Mutating a nanobody against a Phage-Barnase-EndoU-ColicinE5/D-RelE like nuclease 3 domain

The starting design is a 115-residue nanobody whose three CDR loops sit on a largely helical patch of its target, a Phage-Barnase-EndoU-ColicinE5/D-RelE like nuclease 3 domain-containing protein.

Target sequence: MKYNVKISQKIKEIVGLETSATDILIHEENLEKHMLKSRHQNMIKYIPDITDILNAPDYIGQNKNVKTESFEVIKVLADNVLVAVKLDKKNNYFFVASVYDVTNSKLNHMKRNGRIKPFDKTMDK

Starting nanobody: QLQLVESGGGLVQAGGSMRLSCAASRNIRYYLMGWHRQAPGKQRELVAKILLDETNYADSVKGRFTISRDNTKNTVYLQMNSLKVEDTAVYYCAAYRHFYNKDYWGQGTQVTVSS

Structure prediction before any mutation:
């Protein structure tokens, strides 16, 4: 299944997105294939939850090692679920590139080093 | 909204077989899907669950029941063999969510095993 989620204005402001792109594409079959190749098959059960995670994350940030415009969100559920979002420059839309779990130790490290910060989901201007 | 509708229940003699179906209103490929049952006066219990090709069973049904699915029909099945009177229950289909406990449940189908 293939669908879009709107990027909230708060996300654009927090991560400083330069592109005019307004949508995040979720292409479930492509995402599944990437997750299997990356050994994240244990996280396939969260694919139905991606829209809710994107709309109401606990943390937001950026991975400095990603060379394209990108951001990531984390929702603390039974696992710490990271949803990685990247820009497709050729077609001017974001897409969900991967979903994987983050250990509590790594989550705390990401918070301490400023890679991620809390996301307040109570209001979006 | 995901809607689930169970069918295939009824009366069967002990030692017999029955196949339950759970039709989903949309694609269920990535859902953890399950069958539960509730006998009169008892708590609802897990029978079987499936995610992609990985299955798990309650000890009481291992070797007798098989969960399967057909993603082209958005349908999950429970094949029940060597039925016992103790298998008498209302059987419910479930699609689990892992965000805010947004699970989806069917209405249930009655299975009655007579001796």
């Amino acid at each position: 299944m293939k669908y879009n989620v709107k990027i909230s204005q708060k996300i654009k402001e927090i991560v400083g997105l330069e592109t005019s792109a307004t949508d995040i594409l979720i292409h479930e079959e492509n995402l599944e294939k990437h997750m299997l190749k990356s050994r994240h098959q244990n996280m396939i059960k969260y694919i139905p939850d991606i829209t809710d995670i994107l709309n109401a994350p606990d943390y937001i940030g950026q991975n400095k090692n990603v060379k394209t415009e990108s951001f990531e969100v984390i929702k603390v559920l039974a696992d710490n679920v990271l949803v990685a979002v990247k820009l497709d420059k050729k077609n001017n839309y974001f897409f969900v590139a991967s979903v994987y779990d983050v250990t509590n130790s790594k989550l705390n490290h990401m918070k301490r080093n400023g890679r991620i910060k809390p996301f307040d989901k109570t209001m979006d201007k | 909204q995901l809607q689930l509708v169970e069918s295939g229940g009824g009366l069967v003699q002990a030692g017999g077989s029955m196949r339950l179906s759970c039709a989903a209103s949309r694609n269920i490929r990535y859902y953890l899907m399950g069958w539960h049952r509730q006998a009169p006066g008892k708590q609802r219990e897990l029978v079987a669950k499936i995610l992609l090709d990985e299955t798990n069973y309650a000890d009481s049904v291992k070797g007798r029941f098989t969960i399967s699915r057909d993603n082209t029909k958005n349908t999950v099945y429970l094949q029940m063999n060597s039925l016992k009177v103790e298998d008498t229950a209302v059987y419910y289909c479930a699609a689990y969510r892992h965000f805010y406990n947004k699970d989806y449940w069917g209405q249930g189908t009655q299975v009655t095993v007579s001796s």

Residues are numbered sequentially along each chain, not by an antibody scheme. In CDR1, R29 pairs with target E32, while Y30 and Y31 lie against target P48. In CDR2, L51 and L52 meet target K45 and I44. In CDR3, R97, H98 and F99 gather around target D49.

All structures and changes in binding here come from computer prediction, with nothing measured at the bench. Each round mutates the parent sequence, meaning the best nanobody so far.

Round 1. Problem: Nanobody N27, in CDR1, only grazes target M1. What does N27S do? Solution: It is predicted to be tolerated, without a gain, so the parent sequence stays. Serine has no lasting contact. Elsewhere, nanobody R97 gains contacts while Y30, L51 and L52 lose some, and these shifts may offset each other.

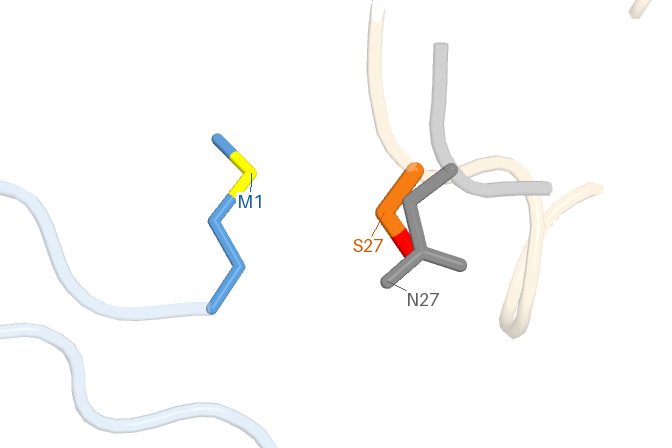
N27S beside target M1, with the old side chain in gray, the new one in orange and the target in blue. Only one of the repeated predictions is pictured each time, with dashes for its possible hydrogen bonds; the description keeps to bonds found in a majority of the models.

Round 2. Problem: R97, in CDR3, forms salt bridges with target D49 and D52. How does R97D fare? Solution: The variant is predicted to bind far worse and is dropped. It cannot be placed reliably on the target, plausibly because the aspartate is repelled by the two acids it would face.

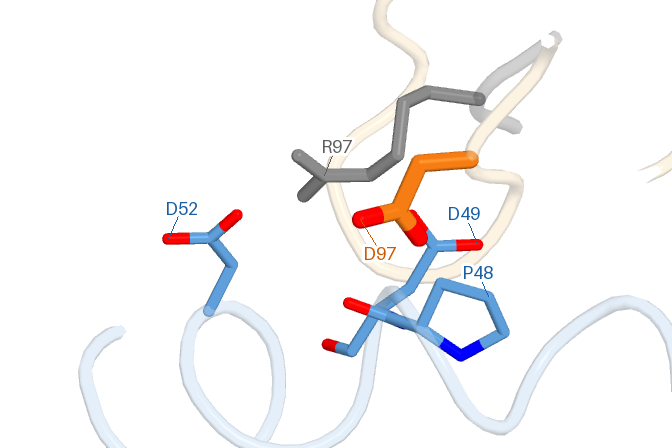
R97D laid onto the parent's pose, with target P48, D49 and D52.

Round 3. Problem: Nanobody R29 pairs with target E32, and nanobody F99 rests against target D49, D52, I53, K75 and L77. What follows from R29N/F99D? Solution: The pair is predicted to be severely damaging, and its pose is uncertain. Trading a nonpolar ring for an acid beside target acids looks costly, but the lost arginine could also contribute.

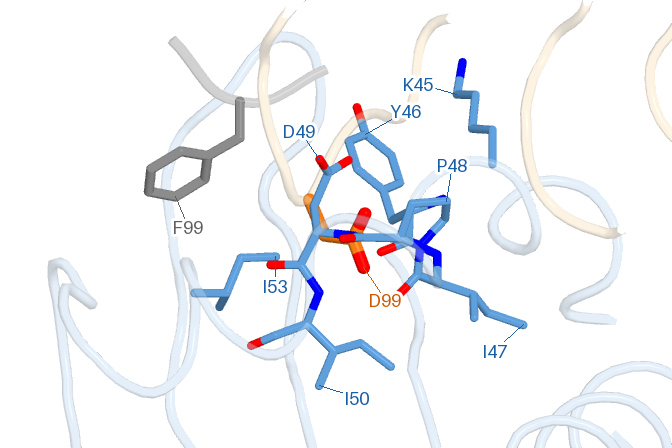
F99D overlaid on the parent's pose, near target P48, D49 and I53.

Round 4. Problem: Y31, in CDR1, leans on target P48. What happens with Y31W? Solution: This nanobody is predicted to bind worse. Tryptophan still meets the proline, but nanobody Y30 loses its hydrogen bond to the backbone of target E28. The larger ring may nudge its neighbour.

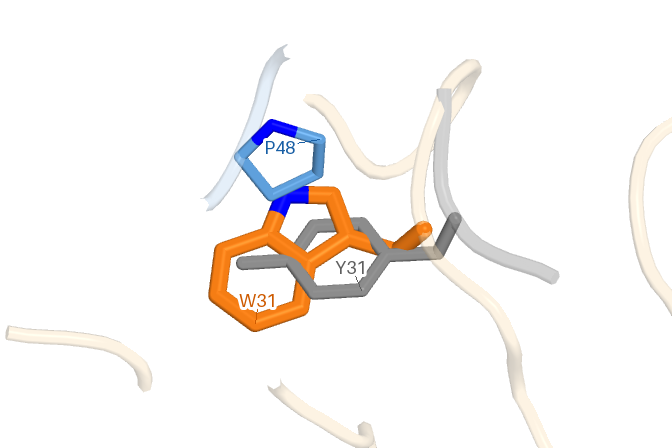
Y31W next to target P48.

Round 5. Problem: H98, in CDR3, lies against target K45 and Y46, and its backbone hydrogen-bonds to target D49. What is the effect of H98V? Solution: Valine is predicted to be damaging. No dependable pose emerges, though a short, branched side chain probably cannot cover the surface that the flat histidine ring does.

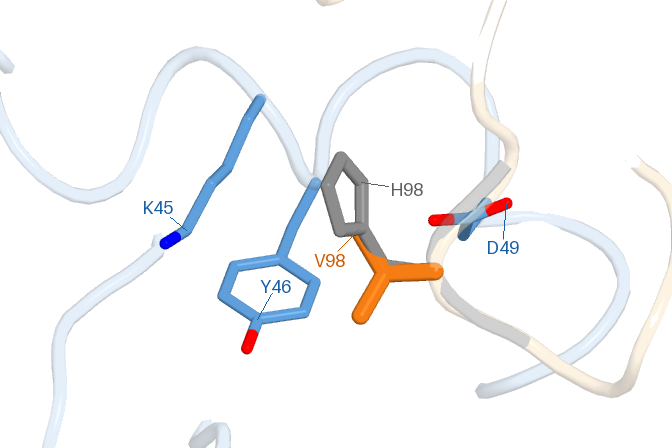
H98V with target K45, Y46 and D49.

Round 6. Problem: L32, in CDR1, makes no consistent contact with the target. Does L32E matter? Solution: It is predicted to be advantageous and enters the parent sequence. The nanobody's new E32 has no consistent partner either, so contacts do not explain the gain. Longer-range attraction to target K45 is one possibility.

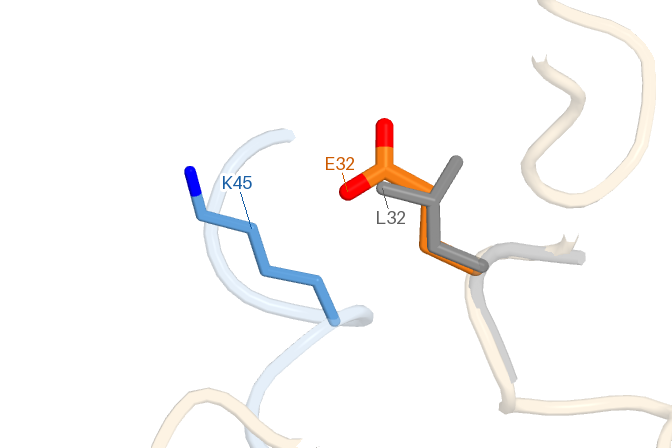
Nanobody L32E and target K45.

Round 7. Problem: Nanobody Y30 touches target E28, E32, I47 and P48, hydrogen-bonding to the first two. Nanobody H98 has its earlier contacts and now also a hydrogen bond to the backbone of target K45. What comes of Y30A/H98Y? Solution: The double mutant is predicted to bind much worse and has no clear placement. Alanine removes a well-connected ring and tyrosine may crowd the histidine's site, but their effects cannot be separated.

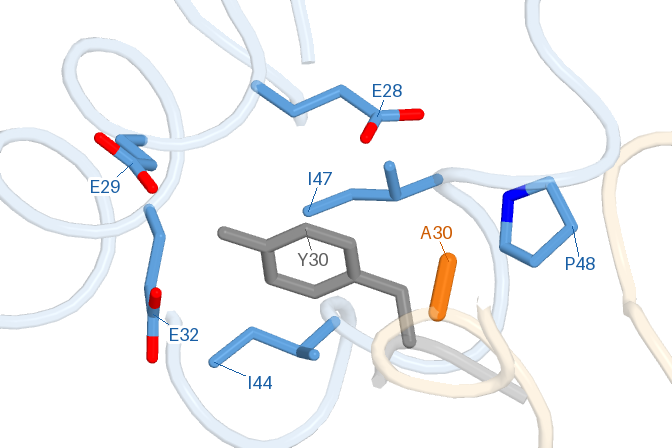
Y30A laid onto the parent's pose, among target E28, E32, I47 and P48.

Round 8. Problem: Nanobody Y31 covers target P48, and nanobody R97 bridges target D49 and D52. What about Y31L/R97N? Solution: Together they are predicted to be highly damaging, leaving the pose in doubt. The loss of the ring, the change at position 97 or both could be responsible.

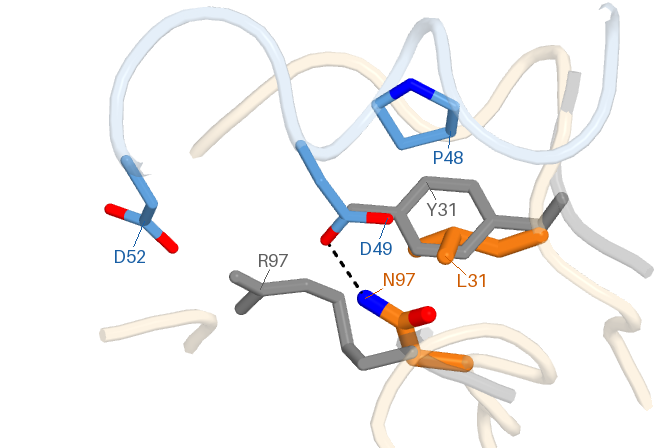
Y31L/R97N with target P48, D49 and D52.

Round 9. Problem: L51, in CDR2, rests on target K45. How does L51E compare? Solution: It is predicted to bind worse. The glutamate only brushes the lysine and forms no salt bridge, and nanobody H98 loses its bond to that lysine's backbone. An unpaired charge at the interface may be the cost.

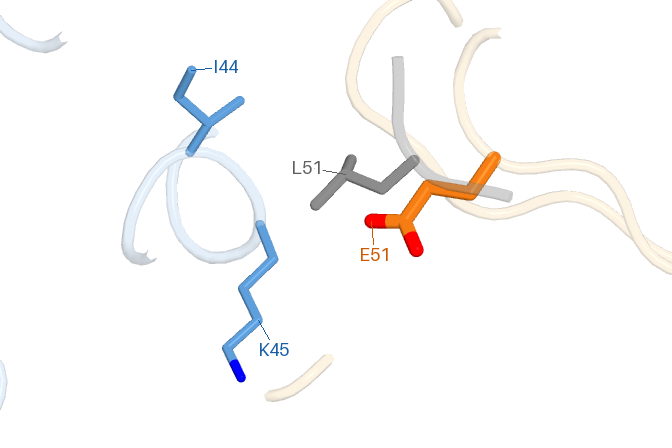
L51E beside target I44 and K45.

Round 10. Problem: Nanobody E32 has no regular target partner, while L52, in CDR2, touches target I44. What does E32Y/L52Y bring? Solution: The result is predicted to bind far worse, with no trustworthy pose. Giving up the glutamate from round 6 may hurt, as may the bulk of either tyrosine.

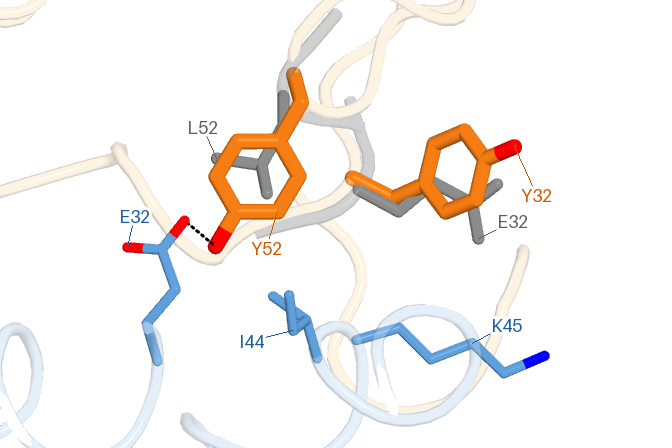
Nanobody E32Y/L52Y with target E32, I44 and K45.

Round 11. Problem: Nanobody Y30 lies across target I47 and P48 and hydrogen-bonds to target E32 and the E28 backbone. What does Y30H change? Solution: Predicted binding is about the same, and the parent sequence keeps tyrosine. Histidine bonds to both glutamates and touches target I44, I47 and P48, although nanobody H98 loses its bond to target K45. One polar ring seems able to stand in for another.

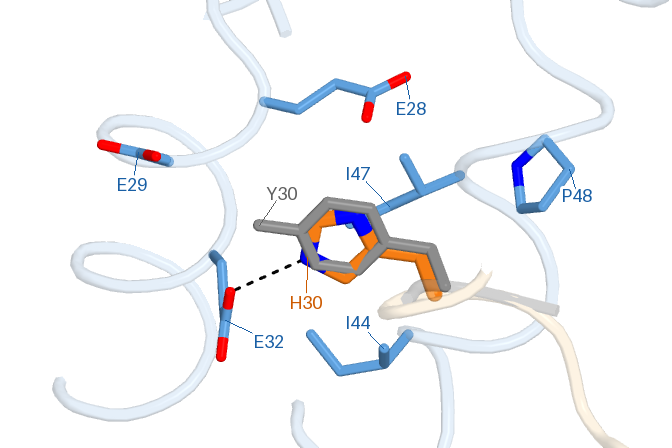
Y30H among target E28, E32, I44, I47 and P48.

Round 12. Problem: Nanobody L51 still sits against target K45. How does L51T turn out? Solution: This variant is predicted to bind better and becomes the parent sequence. Threonine makes no lasting target contact. Nanobody H98 loses its bond to target K45, while the backbone of nanobody F99 gains one to target D49. A small, uncharged side chain here may let CDR3 settle differently.

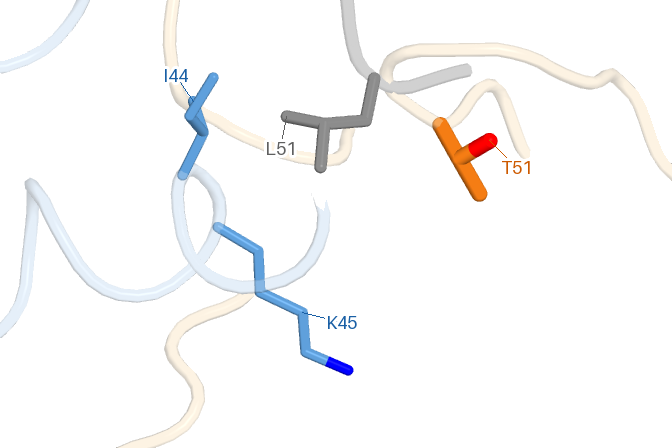
L51T near target I44 and K45.

Round 13. Problem: Nanobody R29 forms a salt bridge with target E32. Nanobody R97 bridges target D49 and D52 and presses on target P48 and D49. What results from R29K/R97S? Solution: The pair is predicted to be advantageous, and both mutations carry forward. Lysine keeps the salt bridge, whereas serine just skims target D49. Nanobody N27 now lies against target M1 and hydrogen-bonds to target E28. Nanobody Y100 trades target V76 and L77 for D52, and nanobody L52 leaves target I44. The interface may be reseating, though this round alone credits neither mutation.

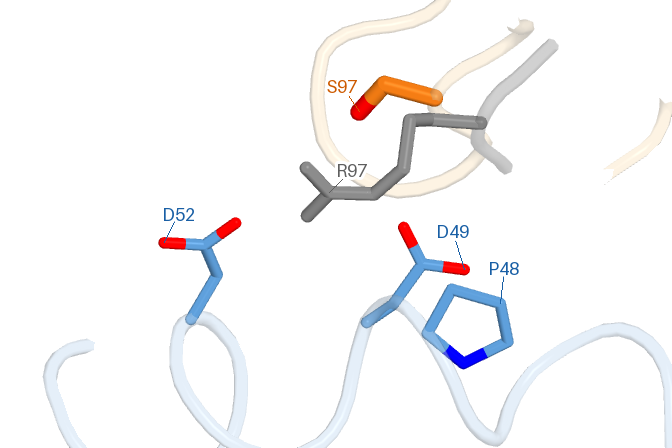
R97S with target P48, D49 and D52.

Round 14. Problem: With nanobody N27 touching target M1 and bonded to target E28, what does N27R do? Solution: Arginine is predicted to be damaging. It keeps contact with target M1 and gains a salt bridge to target E29, but the E28 bond goes, as does the backbone bond from nanobody H98 to target D49. The new charge pair apparently does not repay those losses.

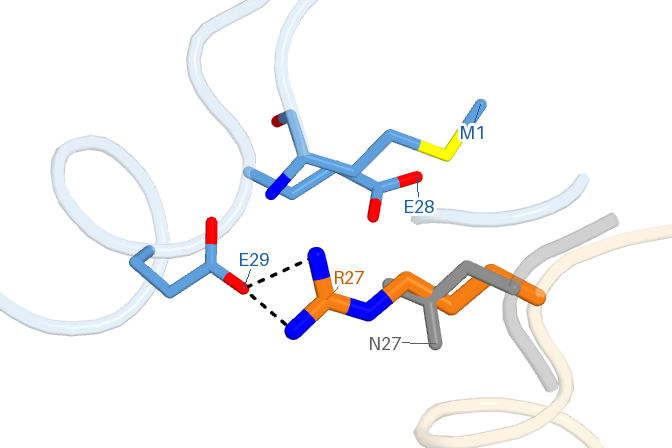
N27R with target M1, E28 and E29.

Round 15. Problem: Nanobody Y30 now contacts target E28, E32, I44, I47 and P48, with a hydrogen bond to that E32. How does Y30I fare? Solution: It is predicted to bind far worse, and no reliable pose is found. Isoleucine has neither a flat ring nor a polar group, and this site probably wants one or both.

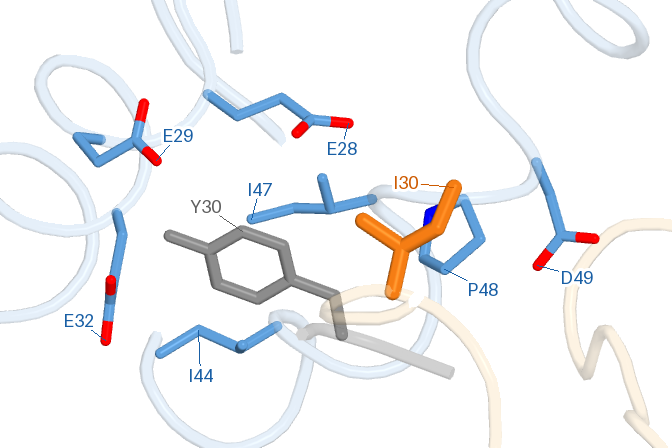
Y30I overlaid on the parent's pose, with target E28, E32, I44, I47 and P48.

Round 16. Problem: Nanobody Y30 spans the same target glutamates, isoleucines and proline. What happens with Y30L? Solution: Leucine is also predicted to be severely damaging, with an uncertain pose. Since histidine is tolerated in round 11, the likely lesson is that hydrophobic bulk alone is insufficient, however it branches.

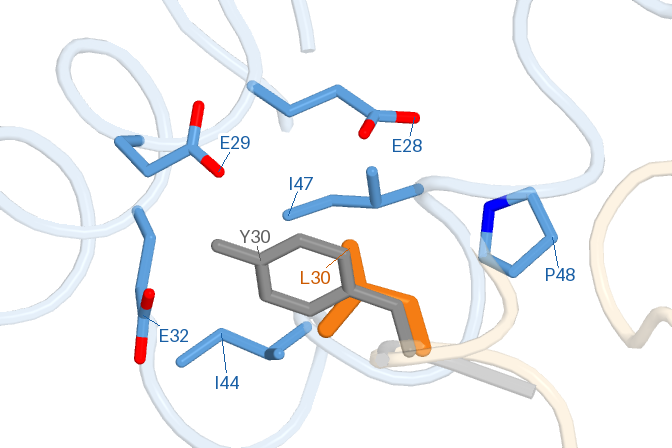
Y30L laid onto the parent's pose, near target E28, E32, I44, I47 and P48.

Round 17. Problem: Nanobody N27 meets target M1 and E28, and nanobody Y30 reaches from target E28 and E32 to the nonpolar residues nearby. What is the effect of N27F/Y30K? Solution: The variant is predicted to bind much worse and cannot be positioned with confidence. Although lysine complements the glutamates in charge, losing the ring, the asparagine's hydrogen bond or both may outweigh that.

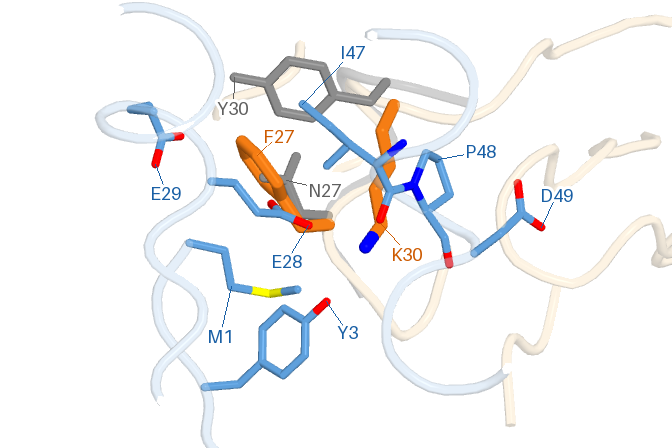
N27F/Y30K overlaid on the parent's pose, with target M1, E28, E29, I47 and P48.

Round 18. Problem: Nanobody S97 makes only glancing contact with target D49. What does the reversal S97R do? Solution: With arginine back, the nanobody is predicted to bind worse, so serine stays. The salt bridges to target D49 and D52 return, along with packing on target P48 and D49, but nanobody Y100 loses target D52. Because nanobody K29 is unchanged, this isolates a benefit of serine, perhaps the room it leaves for Y100.

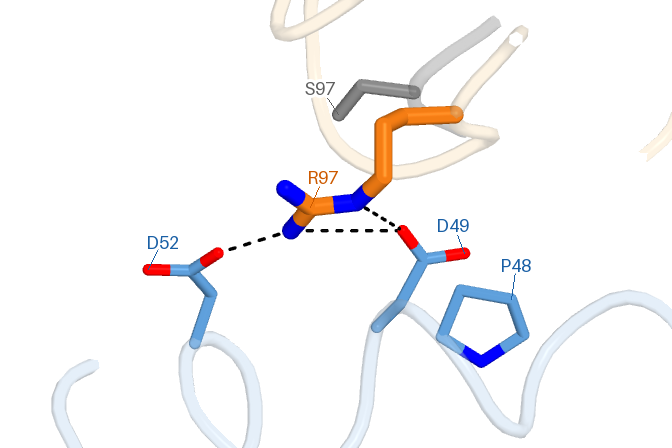
S97R beside target P48, D49 and D52.

Round 19. Problem: Nanobody N27 rests on target M1 and hydrogen-bonds to target E28. What follows from N27M? Solution: The mutation is predicted to be highly damaging. Methionine touches target M1 and E29 but lacks the hydrogen bond, which probably accounts for part of the drop. Serine's tolerance in round 1 fits, since that parent sequence has no such bond to lose.

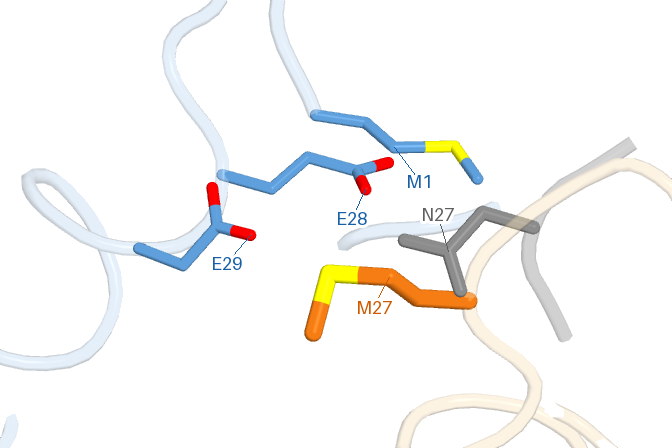
N27M with target M1, E28 and E29.

The best design is the parent sequence from round 13. It carries R29K/L32E/L51T/R97S and is predicted to bind far better than the start, with a confidently modelled interface.

Final nanobody: QLQLVESGGGLVQAGGSMRLSCAASRNIKYYEMGWHRQAPGKQRELVAKITLDETNYADSVKGRFTISRDNTKNTVYLQMNSLKVEDTAVYYCAAYSHFYNKDYWGQGTQVTVSS

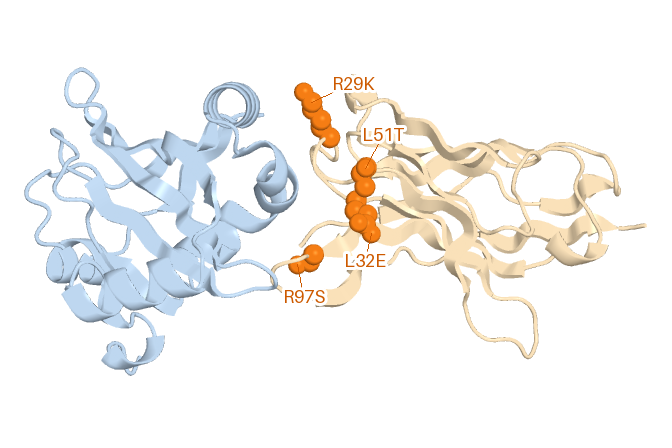
The whole final complex, with the target in pale blue, the nanobody in pale orange and side chains that differ from the start as orange spheres.

The predictions favor an interface carried by CDR1 and CDR3. In CDR1, they prefer a ring that can hydrogen-bond at position 30, tyrosine or histidine, spanning target E28, E32, I44, I47 and P48. Around it they favor asparagine at 27 to bond with target E28, and tyrosine over tryptophan at 31 against target P48. A positive side chain at 29 maintains the salt bridge to target E32.

In CDR3, the favored design sets H98 against target K45 and Y46, F99 against target D49, D52, I53 and K75, and Y100 against target D52, while the loop's backbone hydrogen-bonds to target D49. Serine at nanobody position 97, threonine at 51 and glutamate at 32 are all predicted to help despite little or no direct contact.

The predictions argue against aliphatic side chains at nanobody positions 30 and 98, long ones at 27, and acids at 51, 97 and probably 99. They also caution against chasing salt bridges on this acidic surface: in the best design, arginine at either 27 or 97 adds charge pairing, yet is predicted to bind worse than the smaller polar residue it replaces.